# Side-chain replacements in a nanobody against a response regulator receiver domain

The target was a response regulator receiver domain protein from Bacteriovoracales.

Target sequence: MATNILFVDDEEALLELIAMIFEEDVLDGKFKTNFALSGKDALKKLNSEEGKDISVLVTDINMPYLSGFELVKQVKINFPNILIYMMSAYEDQKTLEEVRMLDIKHYFNKPVDFIDLKRTIEEDVA

Starting nanobody, numbered sequentially along the chain: EVQLVESGGGLVQPGGSLRLSCAASGRTSDIFVMAWYRQAPGKGRELVAGIIGRRGTTYADSVKGRFTISRDNAKNTLYLQMNSLRPEDTAVYYCAAGTPRNADSTESTLGNMNYWGQGTLVTVSS

The two are predicted to dock like this:
């Protein structure tokens, strides 16, 4: 059963890179990947038929309009079975404390080690 | 670990051709990007051409239209076909490979290659 991951980041180049990194895993049936450039697009995808099997959310914190914090809060309410991970560059202590209060599975520092990210998600869904 | 072994260098006259090969062995499933770099005497190492994932190719401006990078996934071998060689192409050519550890862009991945070959000398001279 392929783990269906939604990646959310406002940097299109990073999402294209992630798609390339996961290409073999998708071909092998280990993962499915979905992408959104904003929190609003992520919610639209989660509510769509295409997104009905999404079980993992990996989101950036700093996005315009709907932040990663706001996205996570809505996902926890509306899709409580989705495992949530965050990606972030260096953040101040106030931001990191807010992340801890969201009760997410894991937090990954940018630049991301995608080998570690894949392994962590595999272990968590097992 | 990944080992990279280059071959195909040599002495060639201006206007001639060479084909460089780079055999990859070891944990090749972790390789995300492969590239050729070169270093001329007294100069820094520079990117010649790269393959990112299955599809993304990039070339230095100085070699566009003359050099072609390709990859044989079944043999885990990277190639550089060098045509219309010029004296300024004289350099030690290095094969390099990168993994998706600490990735945040294709540019940063190309700048932080994890594995390097020993190099093969190409001399373009009358």
């Amino acid at each position: 059963m392929a783990t269906n991951i939604l990646f959310v980041d406002d940097e299109e180049a990073l999402l294209e890179l992630i798609a390339m990194i996961f290409e073999e895993d998708v071909l092998d049936g280990k993962f499915k990947t979905n992408f959104a450039l904003s929190g609003k697009d992520a919610l639209k995808k989660l509510n769509s038929e295409e997104g009905k099997d999404i079980s993992v959310l990996v989101t950036d914190i700093n996005m315009p309009y709907l932040s990663g914090f706001e996205l996570v809060k809505q996902v926890k309410i509306n899709f409580p079975n989705i495992l949530i991970y965050m990606m972030s560059a260096y953040e101040d202590q106030k931001t990191l404390e807010e992340v801890r209060m969201l009760d997410i599975k894991h937090y990954f520092n940018k630049p991301v080690d995608f080998i570690d990210l894949k392994r962590t998600i595999e272990e968590d869904v097992a | 670990e990944v080992q990279l072994v280059e071959s195909g260098g040599g002495l060639v006259q201006p206007g001639g051709s060479l084909r460089l090969s780079c055999a990859a062995s070891g944990r090749t499933s972790d390789i995300f990007v492969m590239a050729w770099y070169r270093q001329a005497p007294g100069k820094g190492r520079e990117l010649v051409a790269g393959i990112i994932g299955r599809r993304g190719t990039t070339y230095a401006d100085s070699v566009k239209g003359r050099f072609t990078i390709s990859r044989d996934n079944a043999k885990n071998t990277l190639y550089l076909q060098m045509n219309s060689l010029r004296p300024e192409d004289t350099a030690v050519y290095y094969c390099a490979a990168g993994t998706p550890r600490n990735a945040d862009s294709t540019e940063s991945t190309l700048g932080n290659m994890n594995y390097w070959g020993q190099g093969t000398l190409v001399t373009v001279s009358s």

Every structure here was computed, and every binding outcome was a prediction drawn from a modeled interface rather than a measurement.

## I52V and N102E

The calculation disfavored I52V in CDR2 combined with N102E in CDR3, relative to the starting design. One replacement shortened a hydrophobic side chain and the other added a negative charge. Neither design could be placed reliably on the target, so contacts offered no explanation. The starting design was retained.

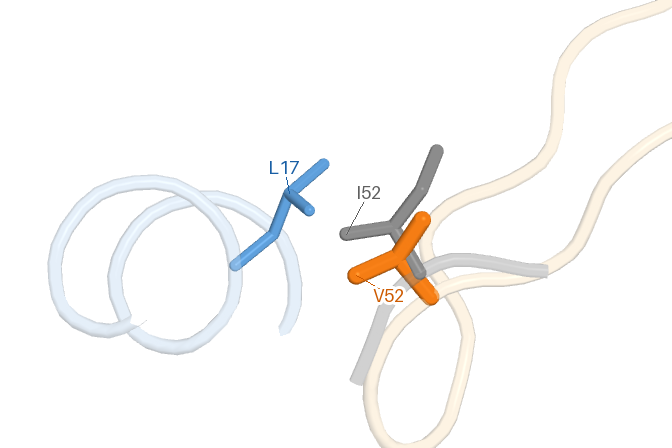
I52V near target Leu17, with the old binder laid onto the new pose, the old side chain gray, the new one orange and the target blue. Here and below, any dashes link polar atoms that lie close in one sampled model; only those that persist from model to model count as bonds in the text.

## T106I

With T106I in CDR3, predicted affinity stayed about the same. Threonine had no dependable placement, whereas isoleucine lay against target Met20. This hydrophobic contact brought no clear advantage, and the replacement was not kept.

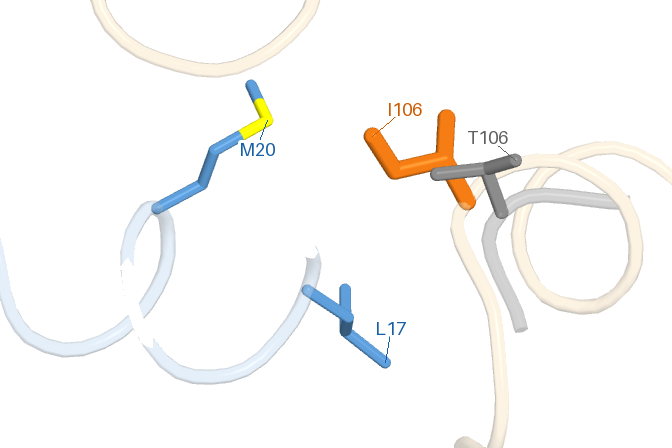
T106I with target Leu17 and Met20.

## A103V

Predicted affinity rose with A103V in CDR3. Where the alanine design had lacked a reliable pose, Val103 nestled against target Leu17, Ile21 and Phe114, and its backbone hydrogen-bonded to that of target Val112. Valine's extra methyl groups probably filled a hydrophobic hollow and anchored the loop. This variant became the best design so far.

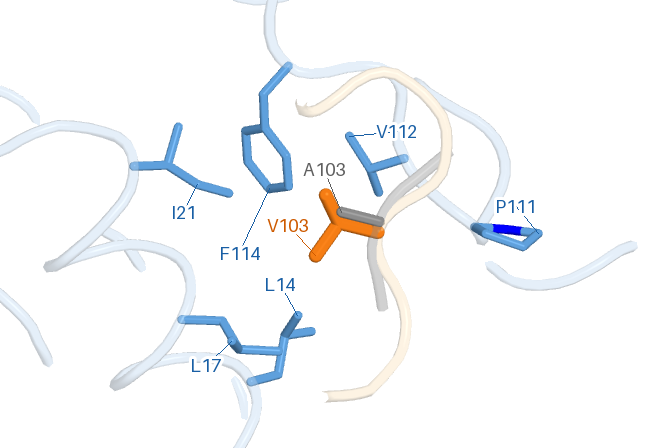
A103V among target Leu14, Leu17, Ile21, Pro111, Val112 and Phe114.

## V103I

V103I, at the same position, made the nanobody less likely to bind, by the model. Valine's hydrophobic contacts and backbone hydrogen bond gave way to an uncertain pose. Isoleucine is only one carbon larger, which suggested that the hollow had little spare room. Val103 stayed.

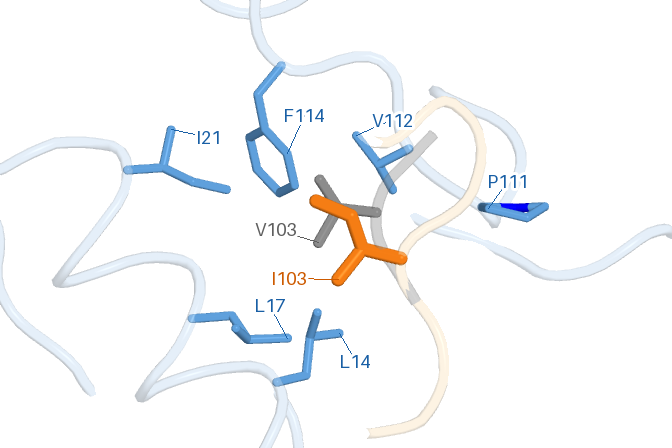
V103I laid onto the earlier design's pose, with target Leu14, Leu17, Ile21, Pro111, Val112 and Phe114.

## T109L

The CDR3 replacement T109L was strongly favored by the calculation. Neither threonine nor leucine touched the target consistently, so direct contact did not explain the gain. Elsewhere, binder Phe32 gained contact with target Leu17, while binder Asn102 and Val103 lost their packing against target Pro111 and Ile21, respectively. Leucine may have acted through the shape of the loop. It joined Val103 in the best design so far.

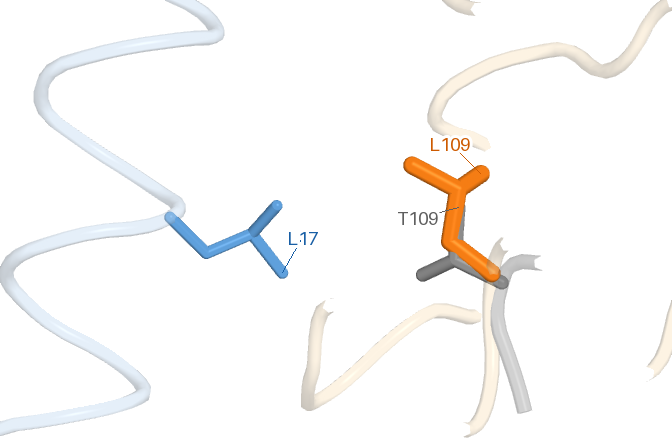
T109L shown with target Leu17.

## F32L and R101W

Pairing F32L in CDR1 with R101W in CDR3 made predicted affinity fall sharply. Binder Phe32 had covered target Leu17, Met20 and Ile21, while binder Arg101 had lain against target Asp113 and Ile115, forming a salt bridge with the aspartate. The variant had no trustworthy pose. Losing the aromatic ring, the charge or both could have been responsible, and neither replacement was kept.

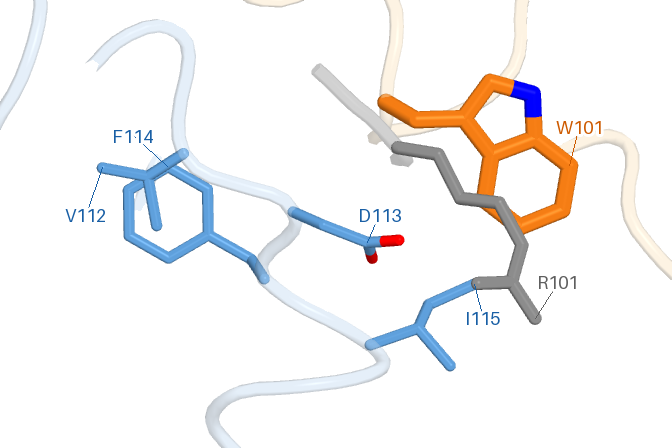
R101W beside target Val112, Asp113, Phe114 and Ile115.

## G53M

G53M in CDR2 was disfavored by the calculation. Glycine had made no lasting contact, and methionine only grazed target Glu24. Binder Arg55 gained packing against target Met20, and binder Asn102 a hydrogen bond to the backbone of target Pro111. However, binder Phe32 lost target Leu17 and binder Arg54 lost target Glu23. The added bulk seemed to shift its neighbors while contributing little itself, and Gly53 remained.

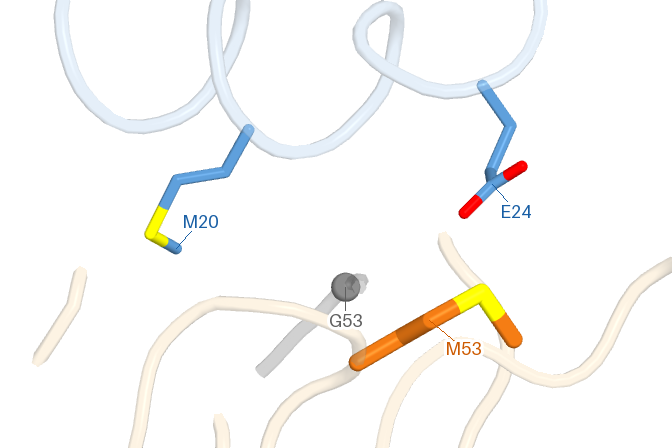
G53M near target Met20 and Glu24.

## P100I

Predicted affinity fell with P100I in CDR3. Proline had rested against target Ile21 and Ile115, with a backbone hydrogen bond to target Phe114. Isoleucine preserved these and added packing against that phenylalanine, but binder Phe32 and Arg54 again lost target Leu17 and Glu23. Proline's ring restricts the backbone, which may have mattered more than the extra contact. Pro100 was retained.

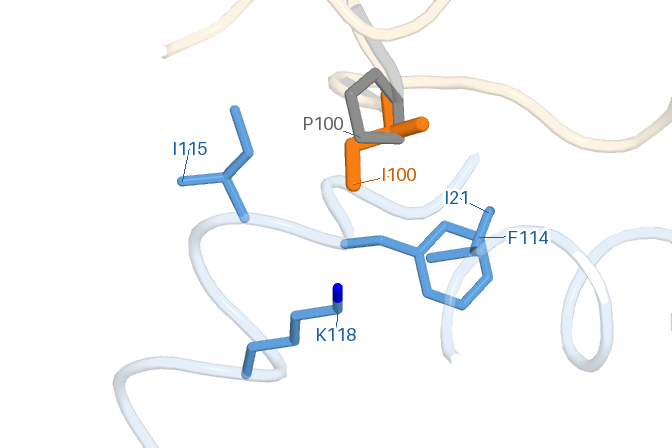
P100I with target Ile21, Phe114, Ile115 and Lys118.

## V103F

By the model, V103F in CDR3 left the nanobody far less likely to bind. Valine had fitted against target Leu17 and Phe114 while pairing its backbone with target Val112; with phenylalanine, no reliable pose emerged. Alongside the alanine and isoleucine results, this pointed to a narrow size preference. Valine was kept.

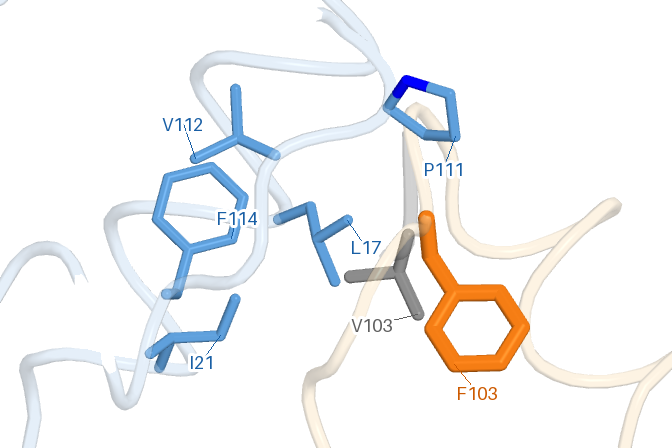
V103F among target Leu17, Ile21, Pro111, Val112 and Phe114.

## G56H and T106V

The calculation favored G56H in CDR2 together with T106V in CDR3. Unlike glycine, which had no stable contact, His56 lay against target Met20 and hydrogen-bonded to target Glu23. Val106 also reached that methionine, where threonine had only brushed target Leu17. Binder Ile52, Arg54 and Asp104 lost packing against target Met20, Glu23 and Pro111, respectively. Better coverage of the methionine plausibly helped, though neither replacement could be credited alone. Both were carried forward.

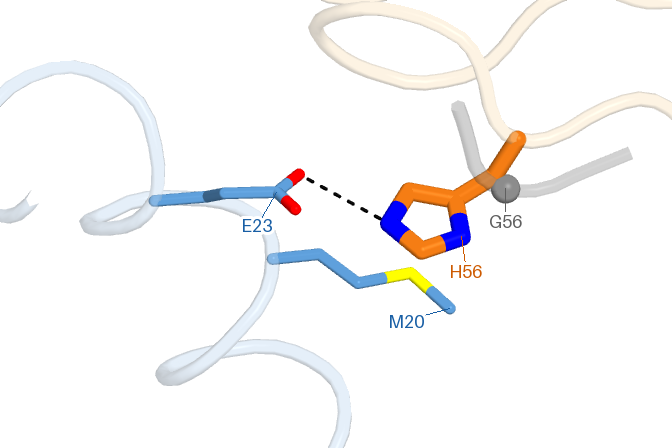
G56H beside target Met20 and Glu23.

## R101Y and D104G

With R101Y and D104G, both in CDR3, predicted affinity dropped steeply. Arginine had supplied the salt bridge to target Asp113, while binder Asp104 had only skimmed target Ala13, Leu14, Leu17 and Pro111. The variant could not be positioned with confidence. Charge loss was again a plausible cause, but glycine could also have loosened the loop. Both replacements were dropped.

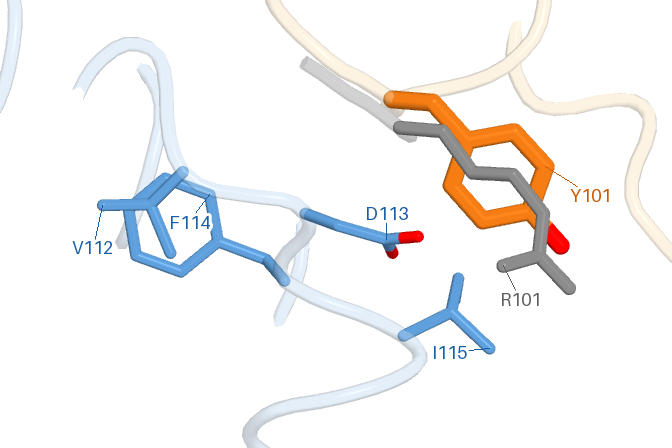
R101Y with target Val112, Asp113, Phe114 and Ile115.

## N102Y and V106M

The CDR3 pair N102Y and V106M made binding more likely, by the model. Tyr102 kept asparagine's backbone hydrogen bond with target Val112, added packing against target Pro111 and Asp113, and hydrogen-bonded to that aspartate. Tyrosine's flat ring and polar tip seemed suited to this partly polar loop. Met106 contacted target Leu17, where valine had contacted target Met20.

Elsewhere, binder Ile52 regained target Met20, and binder Arg54 exchanged packing against target Leu27 for a backbone hydrogen bond to target Glu24. The two replacements' contributions could not be separated, and both entered the best design so far.

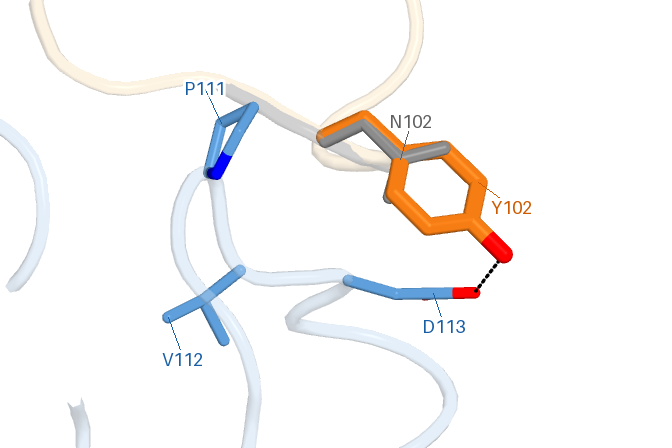
N102Y alongside target Pro111, Val112 and Asp113.

## P100E

P100E in CDR3 was heavily disfavored by the calculation. Proline had sat against target Ile21 and Ile115, whereas the glutamate variant lacked a dependable pose. Burying a charge beside these hydrophobic residues was probably costly, on top of losing proline's rigidity. Pro100 stayed.

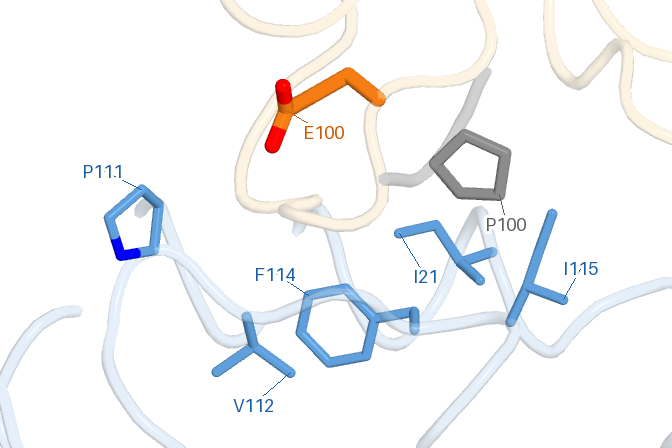
P100E laid onto the earlier design's pose, with target Ile21, Pro111, Val112, Phe114 and Ile115.

## P100L

P100L brought a large fall in predicted affinity. Leucine kept proline's contact with target Ile21 and its backbone bond with target Phe114, but lost target Ile115. Binder Phe32 and Val103 also lost target Met20 and Leu17, respectively, although binder Asp104 gained target Pro111. Hydrophobicity apparently could not substitute for proline's shape, and the variant was set aside.

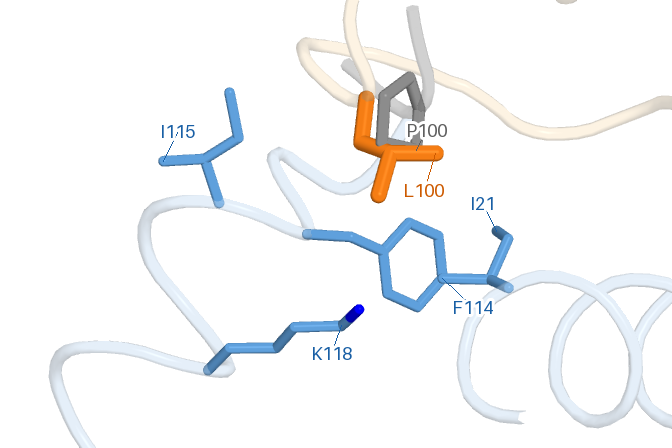
P100L near target Ile21, Phe114, Ile115 and Lys118.

## I52N

The model judged the CDR2 variant I52N much less likely to bind. Isoleucine had pressed against target Met20, and with asparagine the pose became uncertain. A polar amide was probably a poor partner for methionine, and might also have unsettled CDR2. Ile52 was retained.

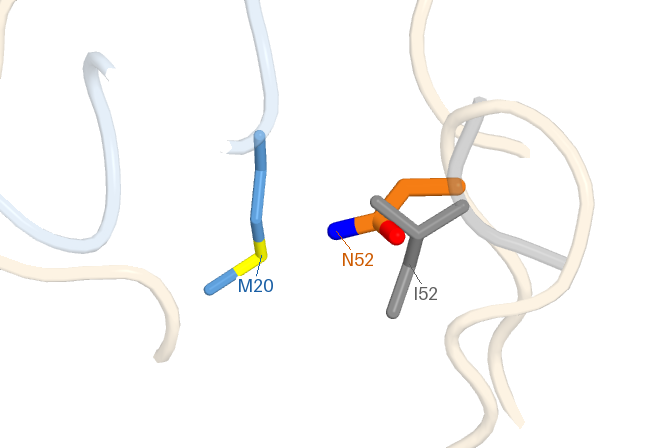
I52N beside target Met20.

## P100A and S105K

Combining P100A and S105K in CDR3 lowered predicted affinity greatly. Like leucine, alanine held target Ile21 and the backbone bond with target Phe114 but lost target Ile115. Serine had lightly touched target Ala13 and Leu17, and lysine brushed only the latter. The result matched the other proline replacements, although lysine may have contributed. Neither was kept.

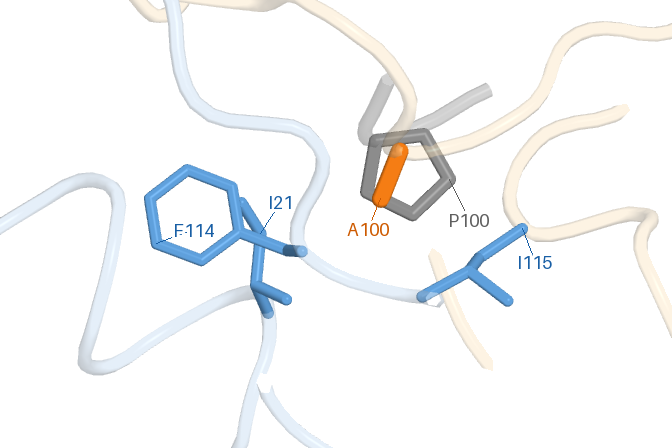
P100A with target Ile21, Phe114 and Ile115.

## R55Y

R55Y in CDR2 left predicted affinity essentially unchanged. Arginine had no persistent contact, whereas tyrosine leaned on target Leu27. Meanwhile, binder Arg54 lost its backbone hydrogen bond to target Glu24, so gain and loss may have canceled. Arg55 remained.

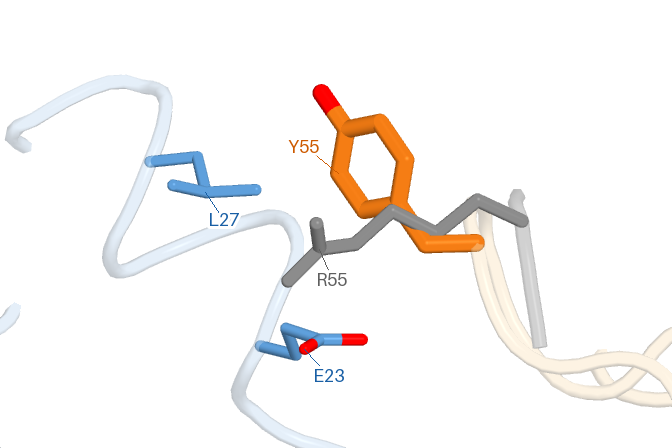
R55Y near target Glu23 and Leu27.

## Y102W

The calculation disfavored Y102W in CDR3. Tryptophan preserved the packing against target Pro111 and Asp113 and the backbone bond with target Val112, but lacked tyrosine's hydrogen bond to the aspartate. Binder Arg54 and Asp104 gained packing, yet the arginine lost its backbone bond to target Glu24, and binder Ile52 lost target Met20. The larger ring apparently did not repay these losses, and Tyr102 stayed.

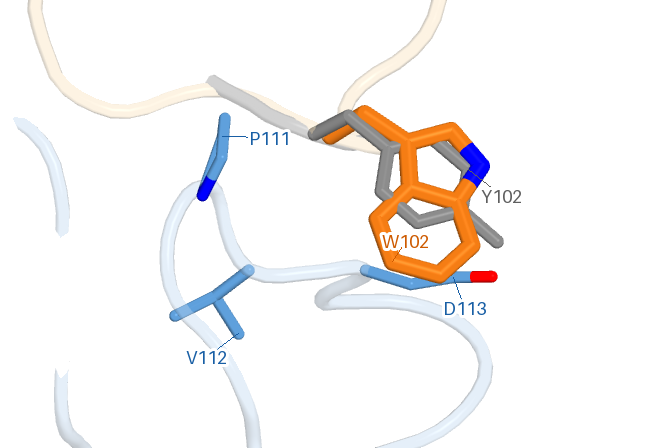
Y102W alongside target Pro111, Val112 and Asp113.

## The final design and the target's preferences

The best design overall carried G56H, N102Y, A103V, T106M and T109L relative to the start. Its predicted affinity was far higher, and its interface was modeled with confidence.

Final sequence: EVQLVESGGGLVQPGGSLRLSCAASGRTSDIFVMAWYRQAPGKGRELVAGIIGRRHTTYADSVKGRFTISRDNAKNTLYLQMNSLRPEDTAVYYCAAGTPRYVDSMESLLGNMNYWGQGTLVTVSS

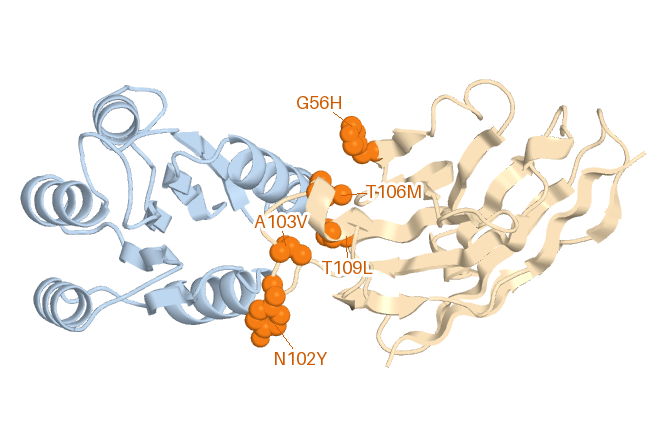
The whole final complex, with the target pale blue, the binder pale orange and side chains that differ from the start as orange spheres.

The predictions favored a CDR3 that paired its backbone with target Val112 and Phe114 and presented closely fitting side chains. At binder position 100 they preferred proline, against target Ile21 and Ile115, over every alternative tried. At 103 they preferred valine, against target Leu17 and Phe114, with alanine apparently too small and isoleucine and phenylalanine too large. Binder Arg101 and Tyr102 met target Asp113 with a salt bridge and a hydrogen bond. The case for arginine was less certain, since it was only replaced alongside other changes and lay near the like charge of target Arg119.

Around this core, the favored design covered the target's hydrophobic helical face. Binder Phe32 spanned target Leu17, Met20 and Ile21, with binder Ile52 and His56 on the methionine and binder Met106 on the leucine. Binder Arg54 formed a salt bridge with target Glu24, and binder Asp30 touched target Ile115. Leucine at binder position 109 was strongly favored despite making no consistent contact.

The predictions argued against a polar amide at binder position 52, methionine's bulk at 53, giving up proline at 100, tryptophan at 102 and enlarging valine at 103. They favored matching each side chain's size and polarity to its site over simply adding hydrophobic surface.